Client: I have a 77-residue minibinder designed against a NUDIX hydrolase domain protein from Blumeria.

The target sequence is: MMYRAFSQSLLRPGSRYLQTHITPQRPRAIVSSFICSPPGPNGEIKFAIFKRSQDVLKYRGKWAVCSGSIEPTDETPEAAARREIFEETRLCDSDIQLLLKTAPYNIRDVHLGLEWEIHSFAWRLTKGVKSIILDSEHTEYCFIEPEELRLFDHVPLLDVGMNKIFLDPNFEP

The starting design is: DLAEFLALLQDVLAALRATSSFSEAQRDVERRVSERPGGEELEELLESARAILQAYTIEELEAMIERARRILRRRAR

Co-folded model of the target and the binder:
Amino acid sequence: MMYRAFSQSLLRPGSRYLQTHITPQRPRAIVSSFICSPPGPNGEIKFAIFKRSQDVLKYRGKWAVCSGSIEPTDETPEAAARREIFEETRLCDSDIQLLLKTAPYNIRDVHLGLEWEIHSFAWRLTKGVKSIILDSEHTEYCFIEPEELRLFDHVPLLDVGMNKIFLDPNFEP
Amino acid sequence: DLAEFLALLQDVLAALRATSSFSEAQRDVERRVSERPGGEELEELLESARAILQAYTIEELEAMIERARRILRRRAR
């Protein structure tokens, strides 16, 4: 149990049904990165999705984007996003260009009892298609158009996060 | 499917405009979604509607609806 005072975002109607007498857990702050390939000849936009391994603790074998916890040593959410991209794909800062950062937003996964505070980013590959080198927590990757996401067994609500990026009026790949 | 997502955005925006609290808006959008024909993936649509209601502002909904409409119009040509 956390010793800190209640987070204002965690007091909800009905929390008494969970029998908590206690500070609810704060949402976990994560970064989420949609890495876009250069537009195709017909202007199509594709972004990278990655299959999680069977050995991870959450969402085993499901498809996701580059993501991870913001750590205390990260100077900014953007720095955390760049660190996670490098760790998971080996793409360096010179390989990617920031296109968009959303305001942070929360997503609740009621089946896991978790709430995520998401700092979401879109990136462009700056040197064309490169071979991604996966870490041990991912087994496959591919670049898909947004409408293809429904063909994949993806983490819950990835489509909500995806559309918050790709329908943003400031998104210009 | 973008057309299906657009319909969901429109339901969330309509619920926010028709009500004066988050709990009222949530009940209103859940009613709208539950009244859709075909309902085979109802629980998934309800989860998405709740997430959109929680994650998107009215200004974002308005802008995203317009952009989604433009994309769909372009595809229909």

How does it sit?

Consultant: All structures and binding outcomes here are computed, not measured. Binder helices 1, 3 and 4 gather around the target's C-terminal region. On helix 1, Leu2 rests against target Leu167, and Phe5 against Val160, Asn163 and Leu167. On helix 3, Ala51 and Ile52 cover target Val160, with Ala51 also reaching Leu157. Binder Glu47, Gln54 and Ala55 hydrogen-bond to target His111, Glu115 and Lys164, respectively.

In the following loop, binder Tyr56 lies against target Val160 and Lys164. Helix 4 surrounds target Leu167 with Met64, Arg67 and Ala68, while its Glu60 and Arg75 form salt bridges with target Lys164 and Glu147. Each variant is compared with the parent, meaning the best design so far, and every substitution is in the binder.

Client: Ser48, on helix 3, only grazes target Leu157, Asp159 and Val160. What does S48L do?

Consultant: It is predicted to impair binding, so the parent stays. Leucine engages those residues no more closely. Helix 4 gains some contacts, but binder Phe5, Ala51 and Ile52 all lose target Val160. The branched side chain probably disturbs the neighboring packing without supplying much of its own.

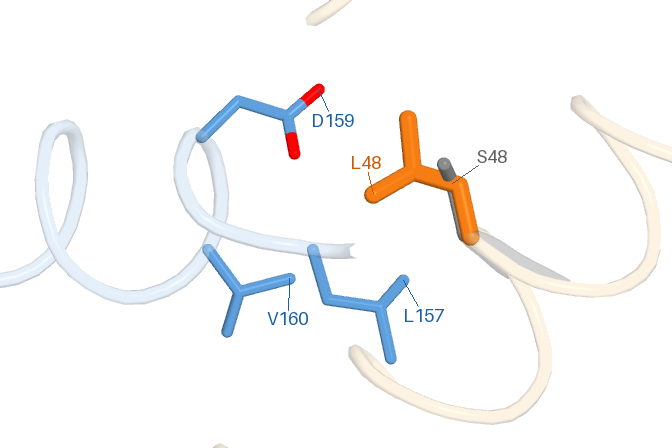
S48L beside target Leu157, Asp159 and Val160, with the old side chain gray, the new one orange and target residues blue. Each close-up shows one of several predicted models, with close polar atoms joined by dashes; a bond that most other predictions lack is treated as absent in the text.

Client: What about Q26E? Gln26 is on helix 2 and has no lasting contact with the target.

Consultant: Predicted binding is essentially unchanged, and the substitution is not kept. Glutamate finds no partner on the target either, so the added charge is probably too remote to matter.

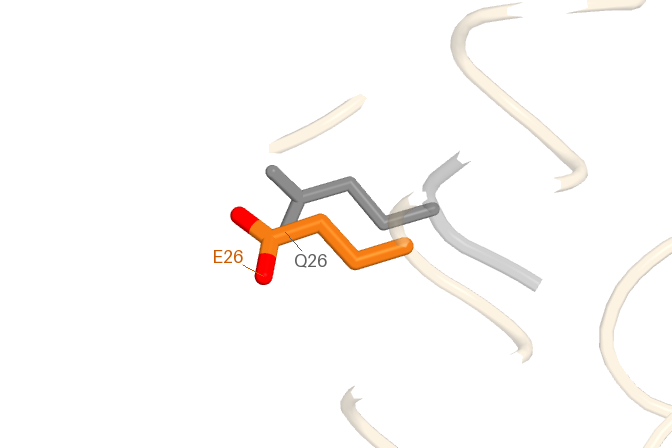
Q26E, with no target residue near enough to be drawn.

Client: Arg67, on helix 4, leans on target Leu167 and hydrogen-bonds to the backbone of Asp168 and Phe171. How does R67I fare?

Consultant: It brings a large predicted loss, and the variant cannot be placed reliably on the target. Isoleucine is shorter and has no side-chain hydrogen-bond donors, so it likely gives up the hold on that target loop.

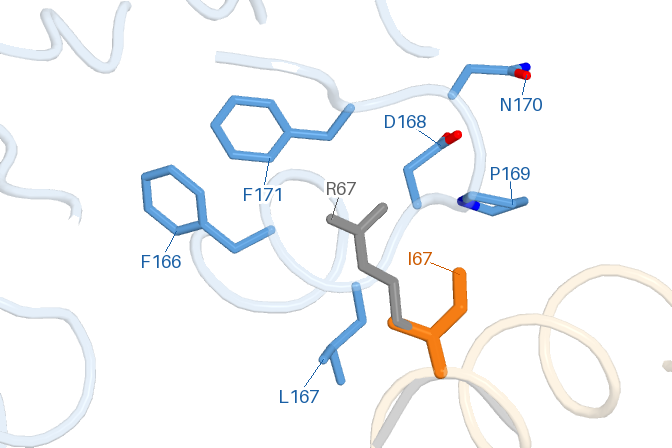
R67I laid onto the parent's pose, with target residues Phe166 through Phe171.

Client: And R67L, replacing that same arginine and its backbone hydrogen bonds?

Consultant: It underperforms severely in silico, again without a dependable pose. Leucine suits a helix better than isoleucine does, which suggests that the missing reach and polar bonds are the common problem. Arg67 stays.

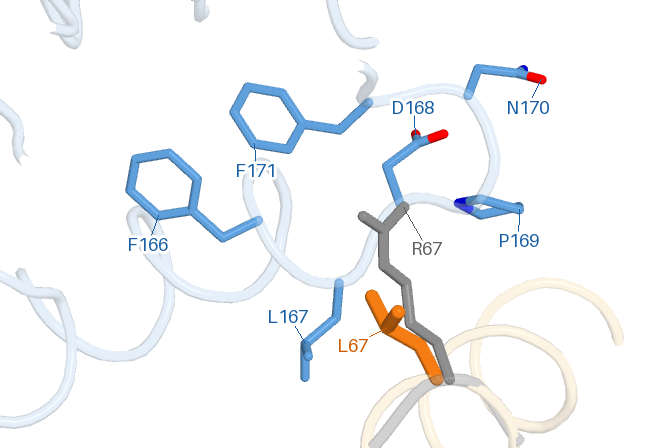
R67L overlaid on the parent's pose, alongside target residues Phe166 through Phe171.

Client: Ala51, on helix 3, sits against target Leu157 and Val160. What happens with A51M?

Consultant: The result is a predicted loss, so alanine remains. Methionine keeps Val160 but loses Leu157, and the binder shifts. New contacts form with target Val160 and Asn163, but binder Leu2, Phe5 and Glu47 part from target Leu167, Val160 and His111, respectively. There seems to be too little room here for a long side chain.

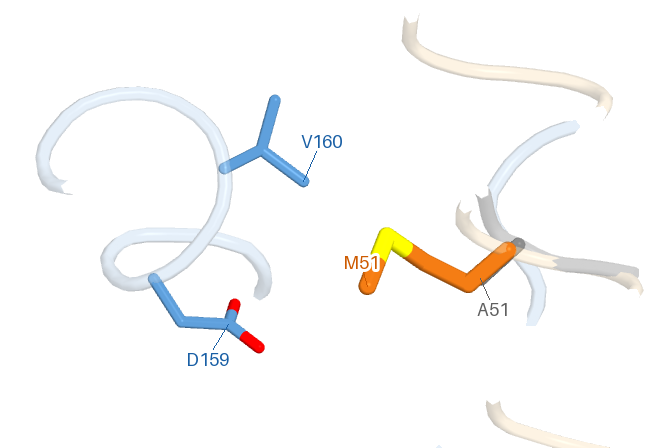
A51M near target Asp159 and Val160, with the parent laid onto the new pose.

Client: Leu2, on helix 1, touches target Leu167. What comes of L2E?

Consultant: It is predicted to impair binding greatly and is dropped. No trustworthy pose emerges, but a plausible cause is that a charged group replaces part of the hydrophobic cover over Leu167, near the acidic target Glu147.

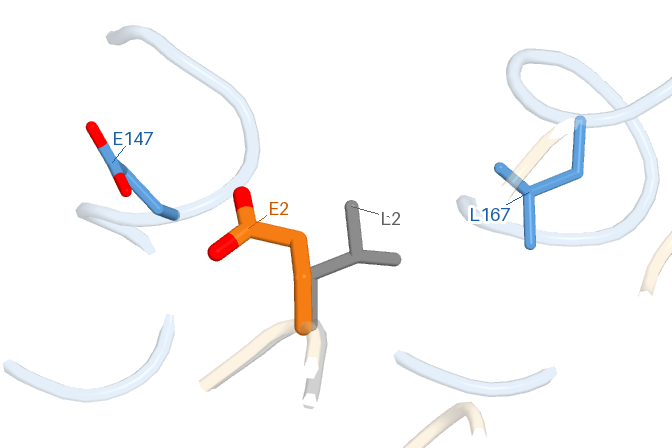
L2E placed on the parent's pose, with target Glu147 and Leu167.

Client: Met64, on helix 4, lies against target Lys164 and Leu167. How does M64H compare?

Consultant: It outperforms the parent in silico and becomes the new parent. Histidine keeps both contacts and adds target Asp168, although binder Ala51 and Tyr56 lose their contacts with target Val160. A compact, polar ring may suit this spot, where a leucine is flanked by charged residues.

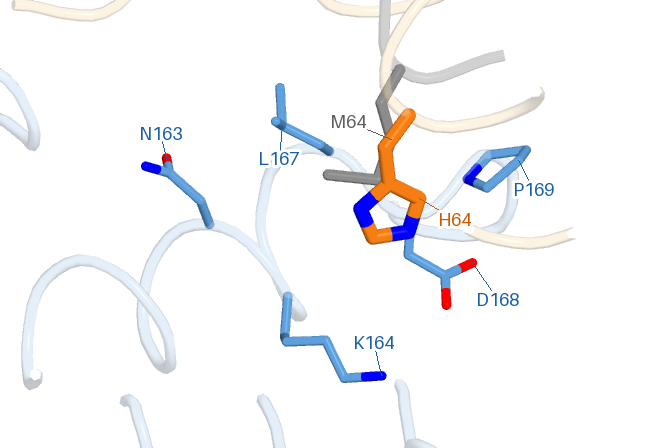
M64H among target Asn163, Lys164, Leu167, Asp168 and Pro169.

Client: Ser20 is in a binder loop and makes no consistent target contact. What does S20F do?

Consultant: The predicted loss is large, with no reliable placement, so serine stays. The contacts do not explain this. Perhaps the loop needs a small, polar residue to hold its shape and position the helices.

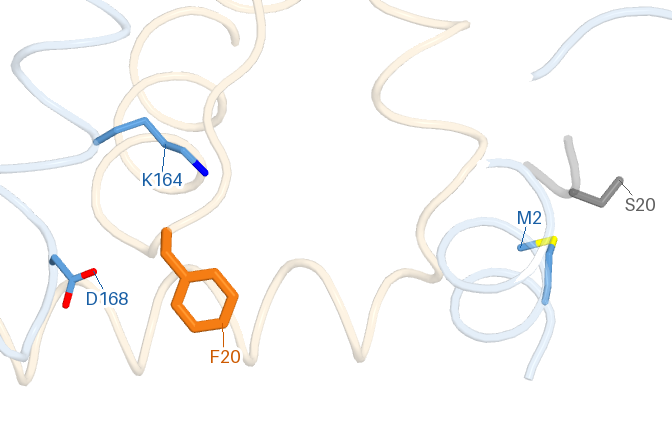
S20F superimposed on the parent's pose, with target Met2, Lys164 and Asp168.

Client: Tyr56, in the loop after helix 3, still rests on target Lys164. What about Y56V?

Consultant: That variant underperforms by a wide margin in silico, and its pose is uncertain. An aromatic ring can lie along the hydrocarbon stem of a lysine, whereas valine is probably too short to do so. The parent keeps tyrosine.

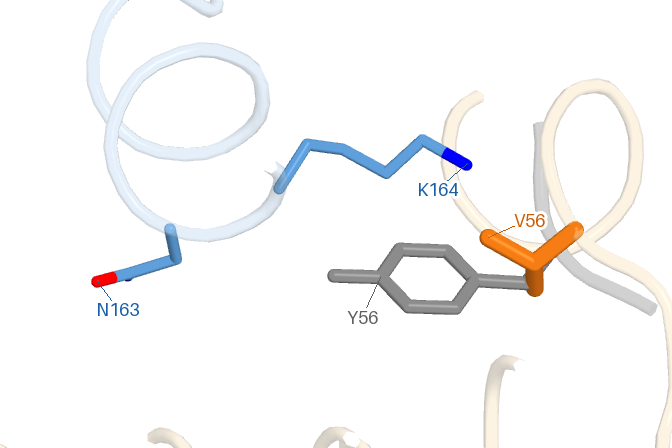
Y56V laid onto the parent's pose, next to target Asn163 and Lys164.

Client: Glu60, on helix 4, forms a salt bridge with that same target lysine. How does E60Q turn out?

Consultant: It is predicted to impair binding sharply, leaving no convincing pose, and is not kept. Glutamine is nearly the same size as glutamate but neutral, so the charge pairing with Lys164 appears to be what matters.

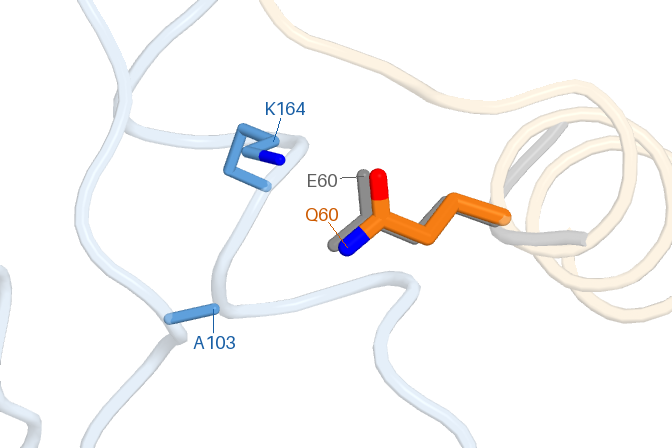
E60Q overlaid on the parent's pose, with target Ala103 and Lys164.

Client: Back on helix 3, Ser48 just brushes target Leu157, Asp159 and Val160. What does S48R give?

Consultant: A predicted gain, so the parent now carries M64H and S48R. Arginine lies against target Asp159 and forms a salt bridge with it. Since leucine underperforms here, the benefit likely comes from a flexible, positively charged side chain reaching the aspartate, and not from bulk alone.

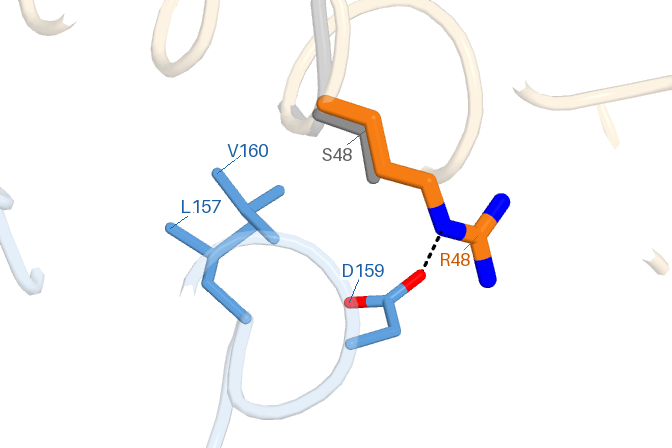
S48R beside target Leu157, Asp159 and Val160.

Client: Binder His64 contacts target Lys164, Leu167 and Asp168. What is the effect of H64Q?

Consultant: It underperforms the parent in silico and is set aside. Glutamine keeps Leu167 and hydrogen-bonds to the backbone of target Asn163, while binder Arg48 picks up target Val160. However, position 64 loses Lys164 and Asp168, and the new contacts apparently do not replace the fit of the ring.

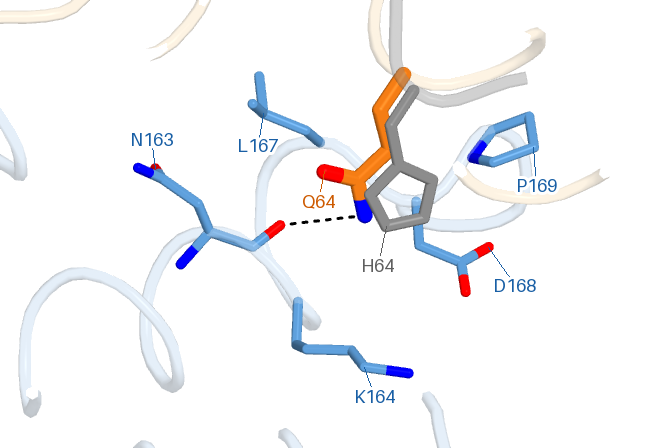
H64Q with target Asn163, Lys164, Leu167, Asp168 and Pro169.

Client: And H64W, in place of the histidine touching those three target residues?

Consultant: This substitution is predicted to impair binding, so His64 stays. Tryptophan keeps all three contacts, adds target Pro169 and bonds to the backbone of Asn163. Binder Ala51 and Tyr56 also regain contacts with target Val160. The contacts therefore do not explain the loss, and touching Asp168 is evidently not enough. Histidine may simply offer a better balance of size and polarity.

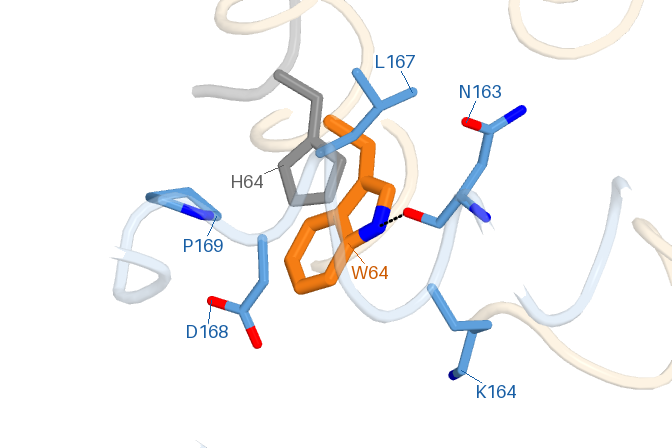
H64W among target Asn163, Lys164, Leu167, Asp168 and Pro169.

Client: Gln54, on helix 3, touches target Asn106 and hydrogen-bonds to Glu115. How does Q54Y do?

Consultant: It comes out about level in silico and is not carried forward. Tyrosine preserves both interactions, lies against Glu115 and adds a hydrogen bond to target Arg108. That bond may do little more than replace one with water.

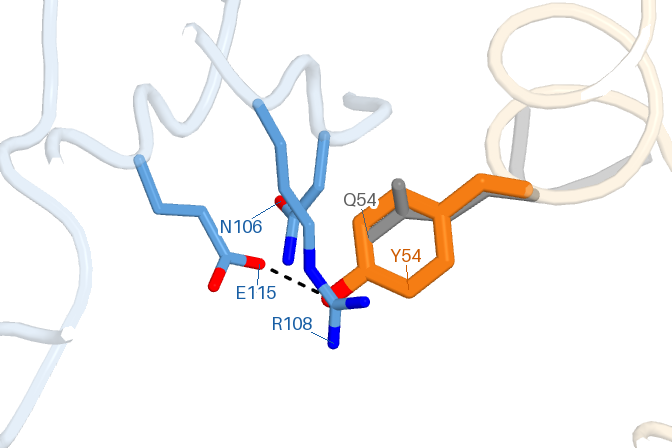
Q54Y with target Asn106, Arg108 and Glu115.

Client: Arg50, also on helix 3, has no persistent target contact. What about R50N?

Consultant: There is no appreciable predicted change, and the parent stands. Asparagine does not engage the target either, so this position probably contributes little to the interface.

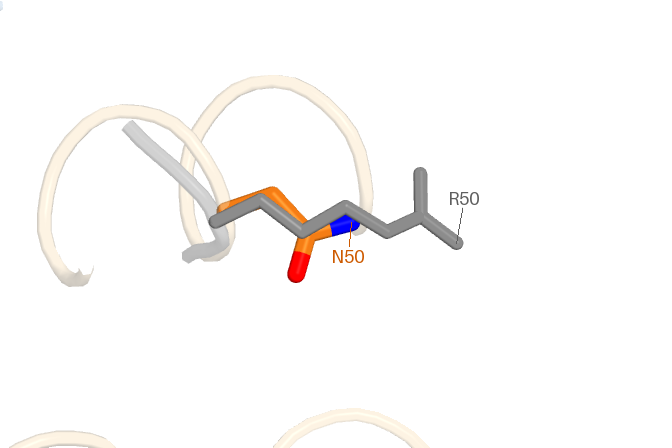
R50N, with no target residue close enough to show.

Client: Binder Leu2 still rests on target Leu167. What does L2E do in the parent carrying His64 and Arg48?

Consultant: It again causes a large predicted loss. Here the model puts the glutamate close to target Glu147, and the Leu167 contact is gone. Repulsion between like charges likely compounds the loss of hydrophobic packing.

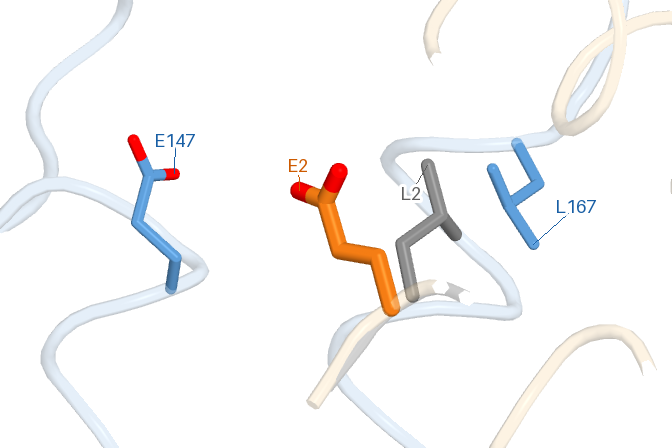
L2E near target Glu147 and Leu167.

Client: Which design is best overall?

Consultant: The one with M64H and S48R, which far outperforms the starting design in silico and has a confidently predicted interface.

Its sequence is: DLAEFLALLQDVLAALRATSSFSEAQRDVERRVSERPGGEELEELLERARAILQAYTIEELEAHIERARRILRRRAR

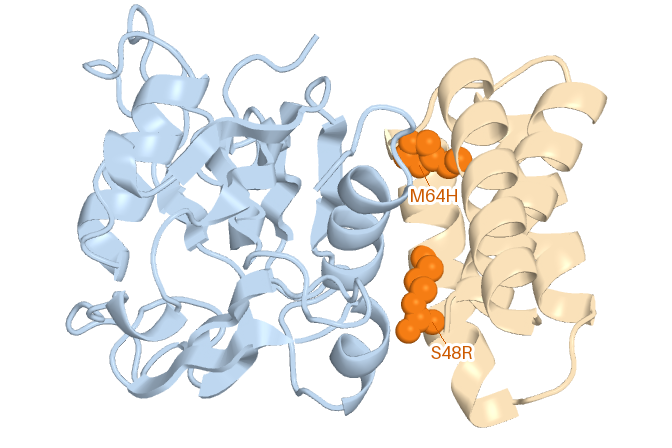
The whole final complex, with the target pale blue, the binder pale orange and the side chains from S48R and M64H as orange spheres.

Client: What does this target want from a binder?

Consultant: The predictions favor hydrophobic cover over target Val160 and Leu167, supplied by binder Leu2, Phe5, Ile52 and Ala68, with a small residue at 51 against target Leu157. Around that patch they favor complementary charges: Arg48 for target Asp159, Glu60 for target Lys164 and Arg75 for target Glu147. The roles of Phe5, Ile52, Ala68 and Arg75 rest on modelled contacts alone, since no variant changes them. The predictions also favor tyrosine at 56 along target Lys164, histidine at 64 over methionine, glutamine or tryptophan, and arginine at 67 to bond with the backbone of target Asp168 and Phe171.

They argue against an acid at binder position 2, phenylalanine at 20, leucine at 48, a long side chain at 51, a short one at 56, a neutral one at 60 and an aliphatic one at 67. Positions 26, 50 and 54 tolerate the substitutions tried, without predicted benefit. On this surface, matching charge and size appears to count for more than adding contacts.